A phenylalanine sits on one of the target's helices, right beside an aspartate, so that an oily ring and a negative charge are next-door neighbors. Around them, helices, strands and loops make up the site considered here. The target is a pyridoxamine 5'-phosphate oxidase N-terminal domain-containing protein from Candidatus Woesebacteria, and the design is a 67-residue minibinder with three helices. Every structure and every effect on binding below is computed, and none has been measured.

Target sequence: MGDLNKLAKEVIKKNQYLALSTVRADGKPWTCILAYIFDDNYNFYYVSLPTSEHSKHIEKSKNVSFAIYDSTQGFGLGAGLQVEAEAEKLNEEKIPEISKMYFERKYPYGNISNDFTVGLKKMIESGVYFFYKLTPIHIWINDPNVDTDRRVEVFAK

Starting binder: NEELLARVRFYAAEAEAEMRRRYPDGSPQQKVFIDYVRDVVKKAETATADQRRALIGDLREFIRQQQ

Computed backbone of the complex, before any changes:
Amino acid sequence: MGDLNKLAKEVIKKNQYLALSTVRADGKPWTCILAYIFDDNYNFYYVSLPTSEHSKHIEKSKNVSFAIYDSTQGFGLGAGLQVEAEAEKLNEEKIPEISKMYFERKYPYGNISNDFTVGLKKMIESGVYFFYKLTPIHIWINDPNVDTDRRVEVFAK
Amino acid sequence: NEELLARVRFYAAEAEAEMRRRYPDGSPQQKVFIDYVRDVVKKAETATADQRRALIGDLREFIRQQQ
């Protein structure tokens, strides 16, 4: 039923939010919802305060996972991504490149407003908000067009 | 309308309060954020209903990102 790498790319392009799972200091899971962008190598990026719960968890353990899924699809029709990844806070040297991607992405549910863009750029440049990178280790997709309930790895090296 | 302006003020106050909890008084990070949200409120005072709805969305996104 077609190229699963292509389907995975479509899921990434058609969605705007990911659910990130981080590990607390005591080993318990934490989940948050983040707007994301991605580059041509399918690394993912988001913006957060370093004082957020998930940001504090990442400082102690970079091993994370996340999901991208369109929850508006009927039973058996939706495709979703499960991703094992490493998270890191980016330094100031990365701001120009990642900022361009973040503010120029054509978001599926509406573009970022001009006022939000001005405000967020100023706060990133002032060290209030930071970009974070999610580097995938493994990416899996469920294929909605196959009768078997299997998770298939995509973008395998 | 008047209801949308009240919502802008509410979300601006919530966002400011959170930044005051996260950063010491007088810090540059706190000042940059607080100046921004106060400017948003000022813009909203003469804004159309559609502009006020957009500013509400902006403030809510900042509050969500503070989580």

Each step makes one or more changes to the reference, meaning the best design so far, and is judged against it. The starting binder is the first reference, and the model cannot place it on the target with any certainty.

Step 1 is V32Q/Q66Y, and it is disfavored by the calculation. A small hydrophobic side chain in the binder's second helix becomes an amide, while an amide in the third helix becomes an aromatic ring. Neither version settles into a reliable position on the target, so there are no contacts to explain the difference.

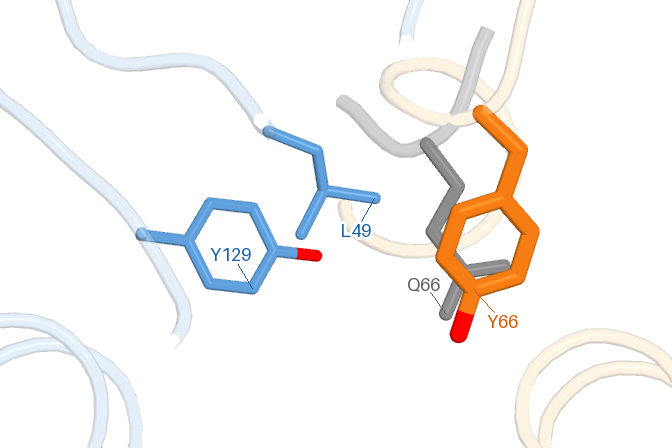
Q66Y near the target's L49 and Y129, with the old side chain in gray, the new one in orange and target residues in blue. Here and below, any dashes link polar atoms that lie close in one sampled model; some don't hold up in repeat predictions, and the text doesn't count them.

Step 2 tries V32K/F33D/Y36F/Q66E, which is predicted to weaken binding. Two hydrophobic residues in the second helix become charged, a tyrosine there loses its hydroxyl, and the third helix gains an acid. Less nonpolar surface may leave less to bury against the target, but with the placement still uncertain, that is a guess.

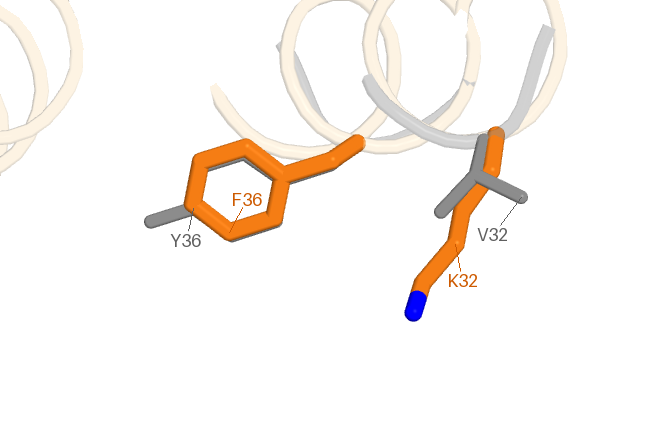
V32K and Y36F, with the old binder laid onto the new pose and no target residue near enough to draw.

Step 3, Q65F, is predicted to be neutral. The new ring in the third helix does find a modelled home, among the target's V47, F116, L120 and Y129. That is a chemically sensible setting for phenylalanine, yet it brings no overall gain here, and the starting design remains the reference.

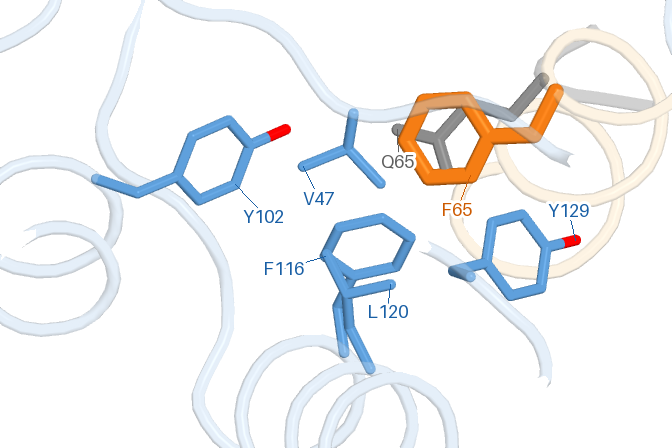
Q65F with the target's V47, Y102, F116, L120 and Y129.

In step 4, R64E is computed to be unfavorable. It reverses a charge in the third helix, from positive to negative. The binder's position is unresolved both before and after, so the cause stays unknown.

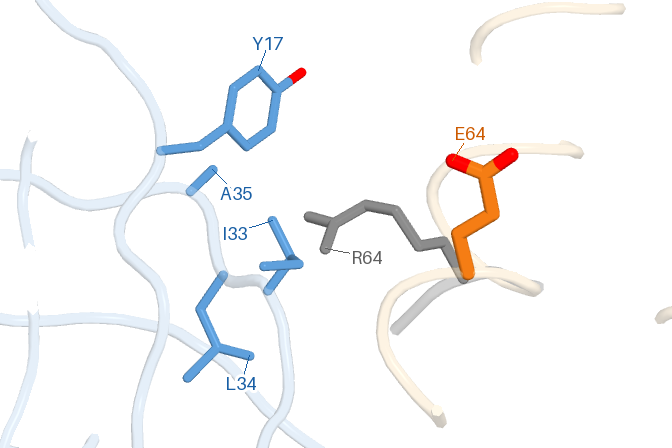
R64E with the target's Y17, I33, L34 and A35.

Step 5 brings D58T/Q66M, and the design is far more likely to bind, by the model. The third helix now has a defined place. The binder's T58 rests against the target's F116 and hydrogen bonds to its backbone, while the binder's M66 lies against the target's L49.

Both matches make chemical sense. Threonine offers a hydroxyl and a methyl group where aspartate offered a charge, and methionine gives leucine a flexible, nonpolar partner. This step alone cannot divide the credit, and both changes enter the reference.

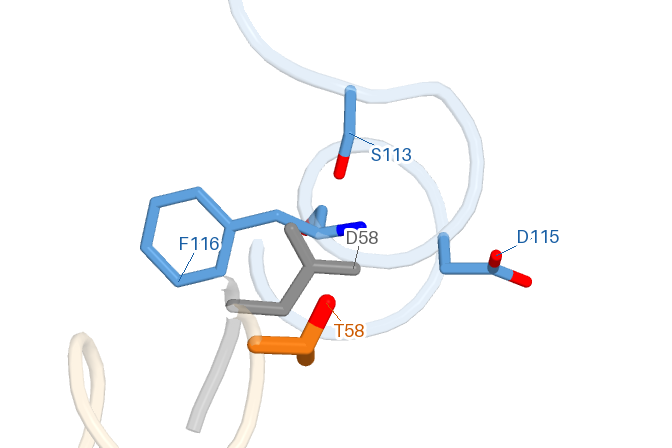
D58T with the target's S113, D115 and F116.

Step 6 is L55Q, which is predicted to be beneficial. The old leucine in the third helix pressed against the target's D115, whereas glutamine only grazes it. Meanwhile the binder's A54 comes into contact with D115, and its T58 gains a hydrogen bond to the same residue. Taking a greasy side chain away from the carboxylate plausibly lets the threonine engage it. Q55 is carried forward.

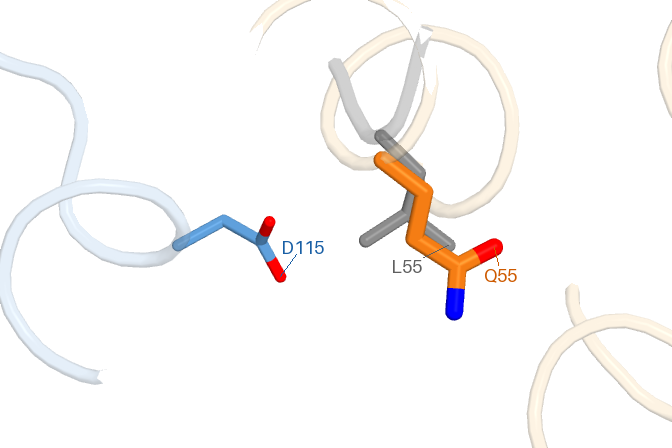
L55Q beside the target's D115.

With A54F/E61K in step 7, the calculation turns strongly unfavorable. In the reference, the binder's A54 touches the target's D115, and its E61 lies along the target's F116. After the changes, the model can no longer place the binder reliably. A bulky ring may not fit beside the aspartate, or the charge reversal at 61 may be responsible, but the two are not tested apart.

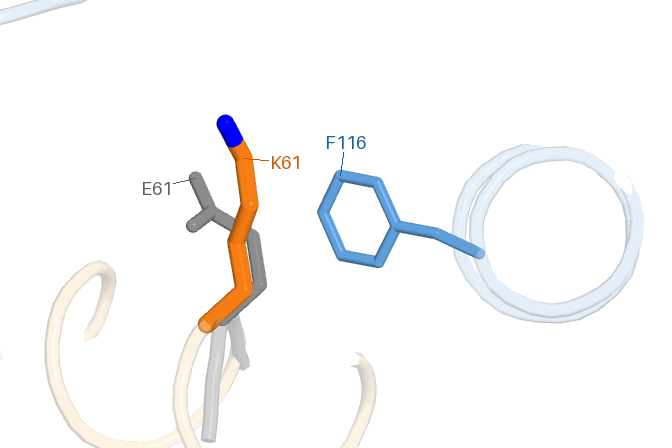
E61K beside the target's F116.

Step 8, T58D, is predicted to weaken binding greatly. Aspartate still touches the target's F116 and finds a hydrogen bond to S113, but threonine's bonds to D115 and the F116 backbone are gone. Contacts shift elsewhere too, with the binder's Y23 leaving the target's T51 and its Q65 moving against V47 and L49.

A carboxylate cannot donate hydrogen bonds as a hydroxyl does, and it probably repels D115 as well. Because this step undoes just one change from step 5, it shows that T58 matters in its own right.

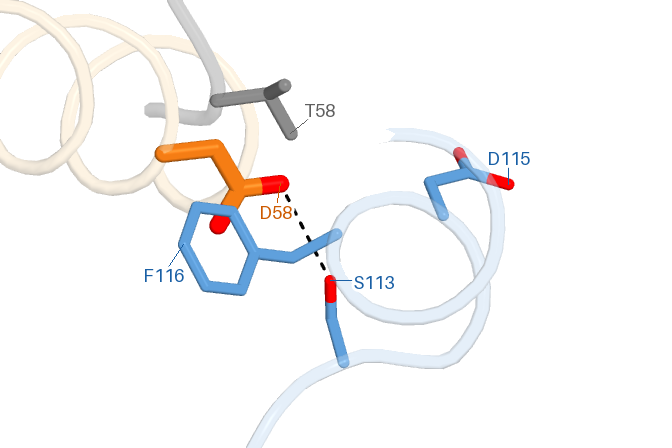
T58D with the target's S113, D115 and F116.

Step 9 returns to Q65F, and this time it is favored by the calculation. Glutamine only skimmed the hollow lined by the target's V47, F116, L120 and Y129. Phenylalanine sits firmly against these residues, and its backbone hydrogen bonds to the backbone of the target's L49, although the binder's A54 slips away from D115.

The same change was neutral in step 3. A likely reading is that filling the hollow pays off only once the rest of the helix is held in place. F65 joins the reference.

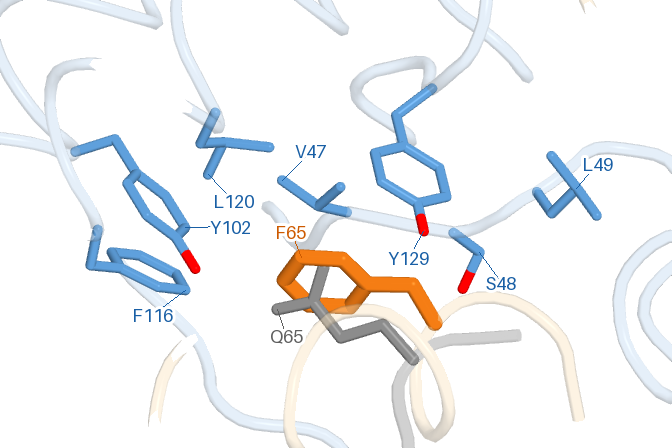
Q65F among the target's V47, S48, L49, Y102, F116, L120 and Y129.

K31A, in step 10, is computed to be neutral. Neither lysine nor alanine at this second-helix position keeps a lasting contact with the target. Elsewhere, the binder's M19 reaches the target's L49 while its V32 leaves S126, to no net effect. The reference keeps its lysine.

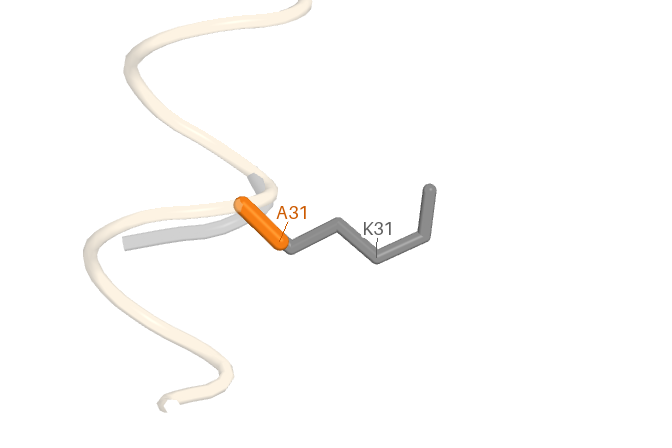
K31A, with no target residue near enough to draw.

Step 11 makes Y23F, which is predicted to be deleterious. This residue sits in the loop after the binder's first helix, and either ring leans on the target's L49. The binder's V32 loses touch with the target's V128, while its M66 gains contact with Y129. The missing hydroxyl had no hydrogen bond to the target in the reference, so the contacts do not clearly explain the preference for tyrosine.

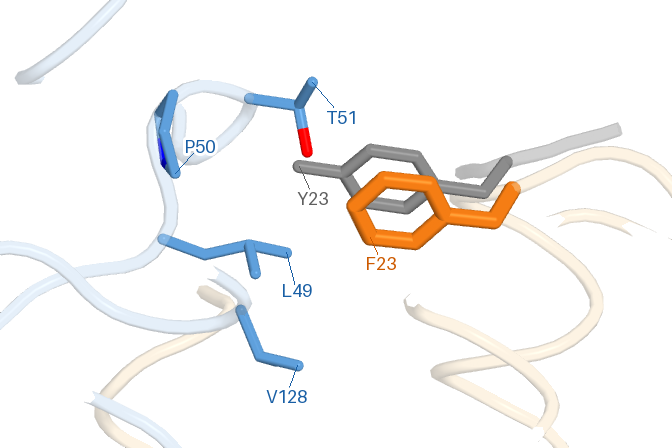
Y23F with the target's L49, P50, T51 and V128.

In step 12, R22K/T58D leaves the design much less likely to bind, by the model. In the first helix, the binder's R22 hydrogen bonded to both the side chain and backbone of the target's T51, and lysine retains only the contact with L49. D58 again trades the bonds to the target's D115 and F116 for one to S113. The binder's Y23 also shifts from L49 toward the target's G127 and V128. Since T58D was very costly alone, the lysine's share is unclear.

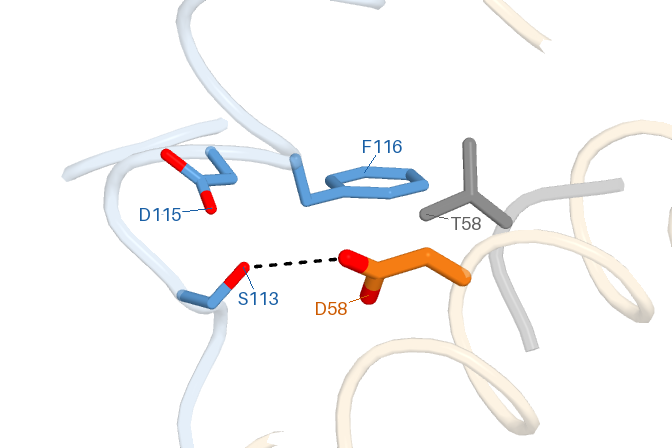
T58D with the target's S113, D115 and F116.

Step 13 combines R22L/Y36E/F62D/Q67R and is strongly disfavored by the calculation. The binder no longer has a dependable position. In the reference, its F62 nestles among the target's F116, G119, L120, M123 and Y129, and its Y36 covers G119 and M123. Replacing these rings with acids would put charges on a largely nonpolar surface, a likely source of trouble.

Leucine at 22 also lacks the polar groups needed to bond to the target's T51, and the binder's Q67 loses its backbone link to the target's E53. No single change can be assigned the blame.

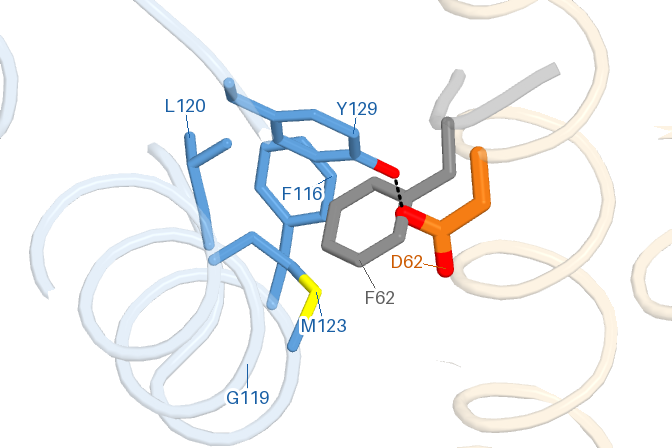
F62D with the target's F116, G119, L120, M123 and Y129.

Step 14 is Q55Y/F65M, and binding is predicted to weaken. Tyrosine at 55 presses against the target's D115, and the binder's T58 loses its hydrogen bond to that residue, recalling the arrangement with leucine at 55. Methionine at 65 touches the same hydrophobic residues as phenylalanine did, but without the backbone bond to the target's L49.

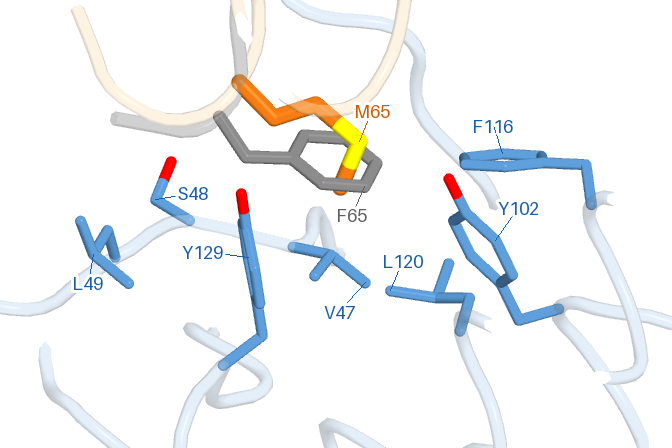
F65M among the target's V47, S48, L49, Y102, F116, L120 and Y129.

Step 15 takes F65M alone, which is predicted to be neutral. Methionine gives up the target's L120 but keeps V47, F116, Y129 and the backbone bond to L49. Among other small shifts, the binder's R64 gains a hydrogen bond to the backbone of the target's I33.

The hollow evidently accepts a flexible hydrophobic chain as well as a ring. That points to Q55Y as the likely liability in step 14, perhaps through crowding D115. The reference keeps F65.

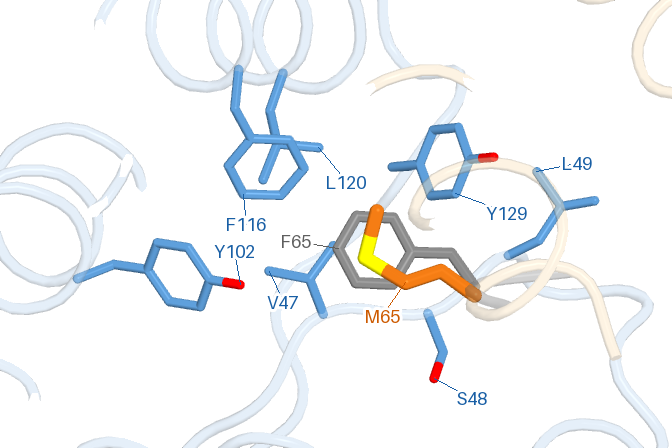
F65M with the target's V47, S48, L49, Y102, F116, L120 and Y129.

In step 16, R22H/Q30A/K31A/D35E is predicted to strengthen binding. Histidine preserves arginine's hydrogen bonds to the target's T51 and its contact with L49, and the compact ring also lies against T51. Elsewhere, the binder's M66 picks up the target's Y129, while its V32 leaves S126.

Positions 30, 31 and 35 make no persistent target contact before or after. Alanine and glutamate are good helix formers and may steady the second helix, though K31A alone was neutral. Histidine is a tempting explanation but is not isolated, and all four changes pass into the reference.

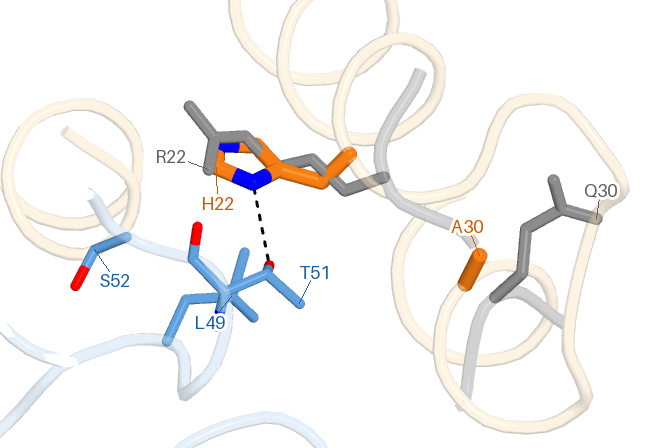
R22H and Q30A, with the target's L49, T51 and S52.

Step 17, T58N, is computed to be unfavorable. Asparagine stays against the target's F116 but makes neither the bond to its backbone nor the one to D115. Since asparagine is uncharged, repulsion cannot be the whole story at position 58. The reach and orientation of threonine's hydroxyl probably matter too, and aspartate's larger penalty may reflect its added charge.

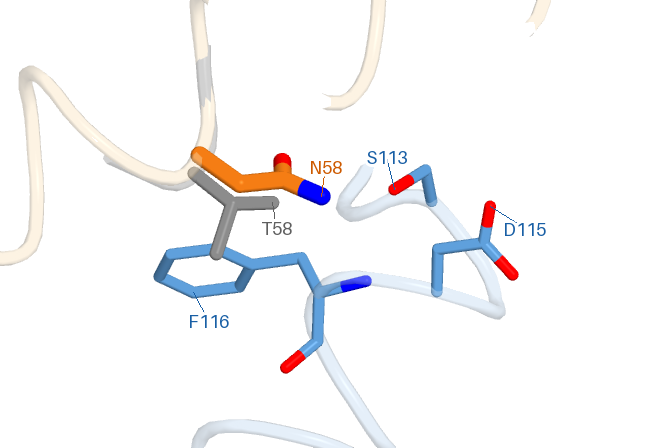
T58N with the target's S113, D115 and F116.

Step 18 introduces Y23L/Y36V/F65L/M66I, which is predicted to be highly deleterious. Leucine at 23 leaves the target's L49 and T51 and only brushes V128. The new residues at 36, 65 and 66 keep their hydrophobic partners, but the backbone bond from 65 to the target's L49 disappears. So do the binder's H22 bond to the T51 backbone and its T58 bonds to D115 and F116.

The binder's V32 gains contact with the target's K122, M123 and S126, suggesting that the helices shift as the aromatic rings are removed. Staying hydrophobic seems insufficient if the new shapes pull the polar contacts out of line, though the individual effects are unknown.

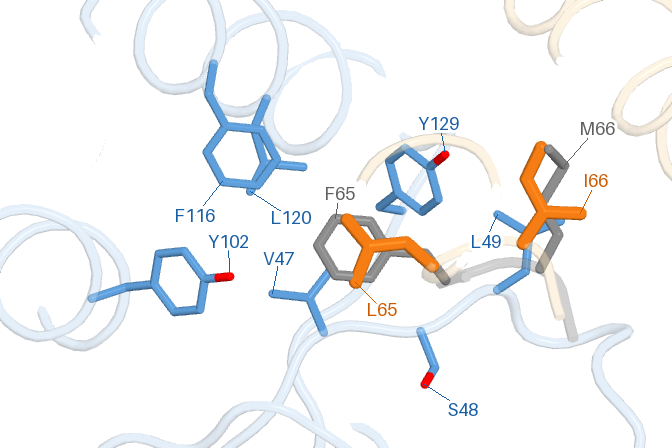
F65L and M66I with the target's V47, S48, L49, Y102, F116, L120 and Y129.

The best design overall is the reference from step 16, which carries R22H/Q30A/K31A/D35E/L55Q/D58T/Q65F/Q66M. By the model, it is far more likely to bind than the start, and its interface is predicted with confidence.

Final binder: NEELLARVRFYAAEAEAEMRRHYPDGSPQAAVFIEYVRDVVKKAETATADQRRAQIGTLREFIRFMQ

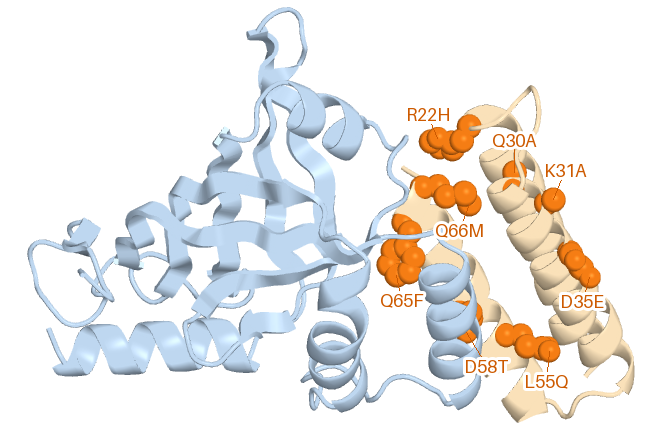
The final complex, with the target in pale blue, the binder in pale orange and the side chains that differ from the start as orange spheres.

For this target, the predictions favor a hydrophobic binder face held in register by well-placed hydrogen bonds. The clearest preference is threonine at binder position 58, resting on the target's F116 and bonding to its backbone and to D115. Nearby, position 55 does best with glutamine, which leaves D115 uncrowded.

The modelled core uses the binder's F62 and a large hydrophobic residue at 65, phenylalanine or methionine, against the target's F116, L120 and Y129. The binder's M66 bridges the target's L49 and Y129, while its F33 and Y36 cover M123 and its V32 meets V128. Support for these residues, apart from 65, comes from contacts and combined changes. At the target's L49 and T51 loop, the predictions favor tyrosine at binder position 23 and a side chain at 22 that can hydrogen bond to T51, such as histidine or arginine.

The calculations argue against aspartate or asparagine at 58, bulky hydrophobic side chains beside the target's D115, and removing the hydroxyl at 23. More tentatively, they also disfavor designs that replace the binder's interface rings with acids or swap several of them at once for smaller hydrophobic residues.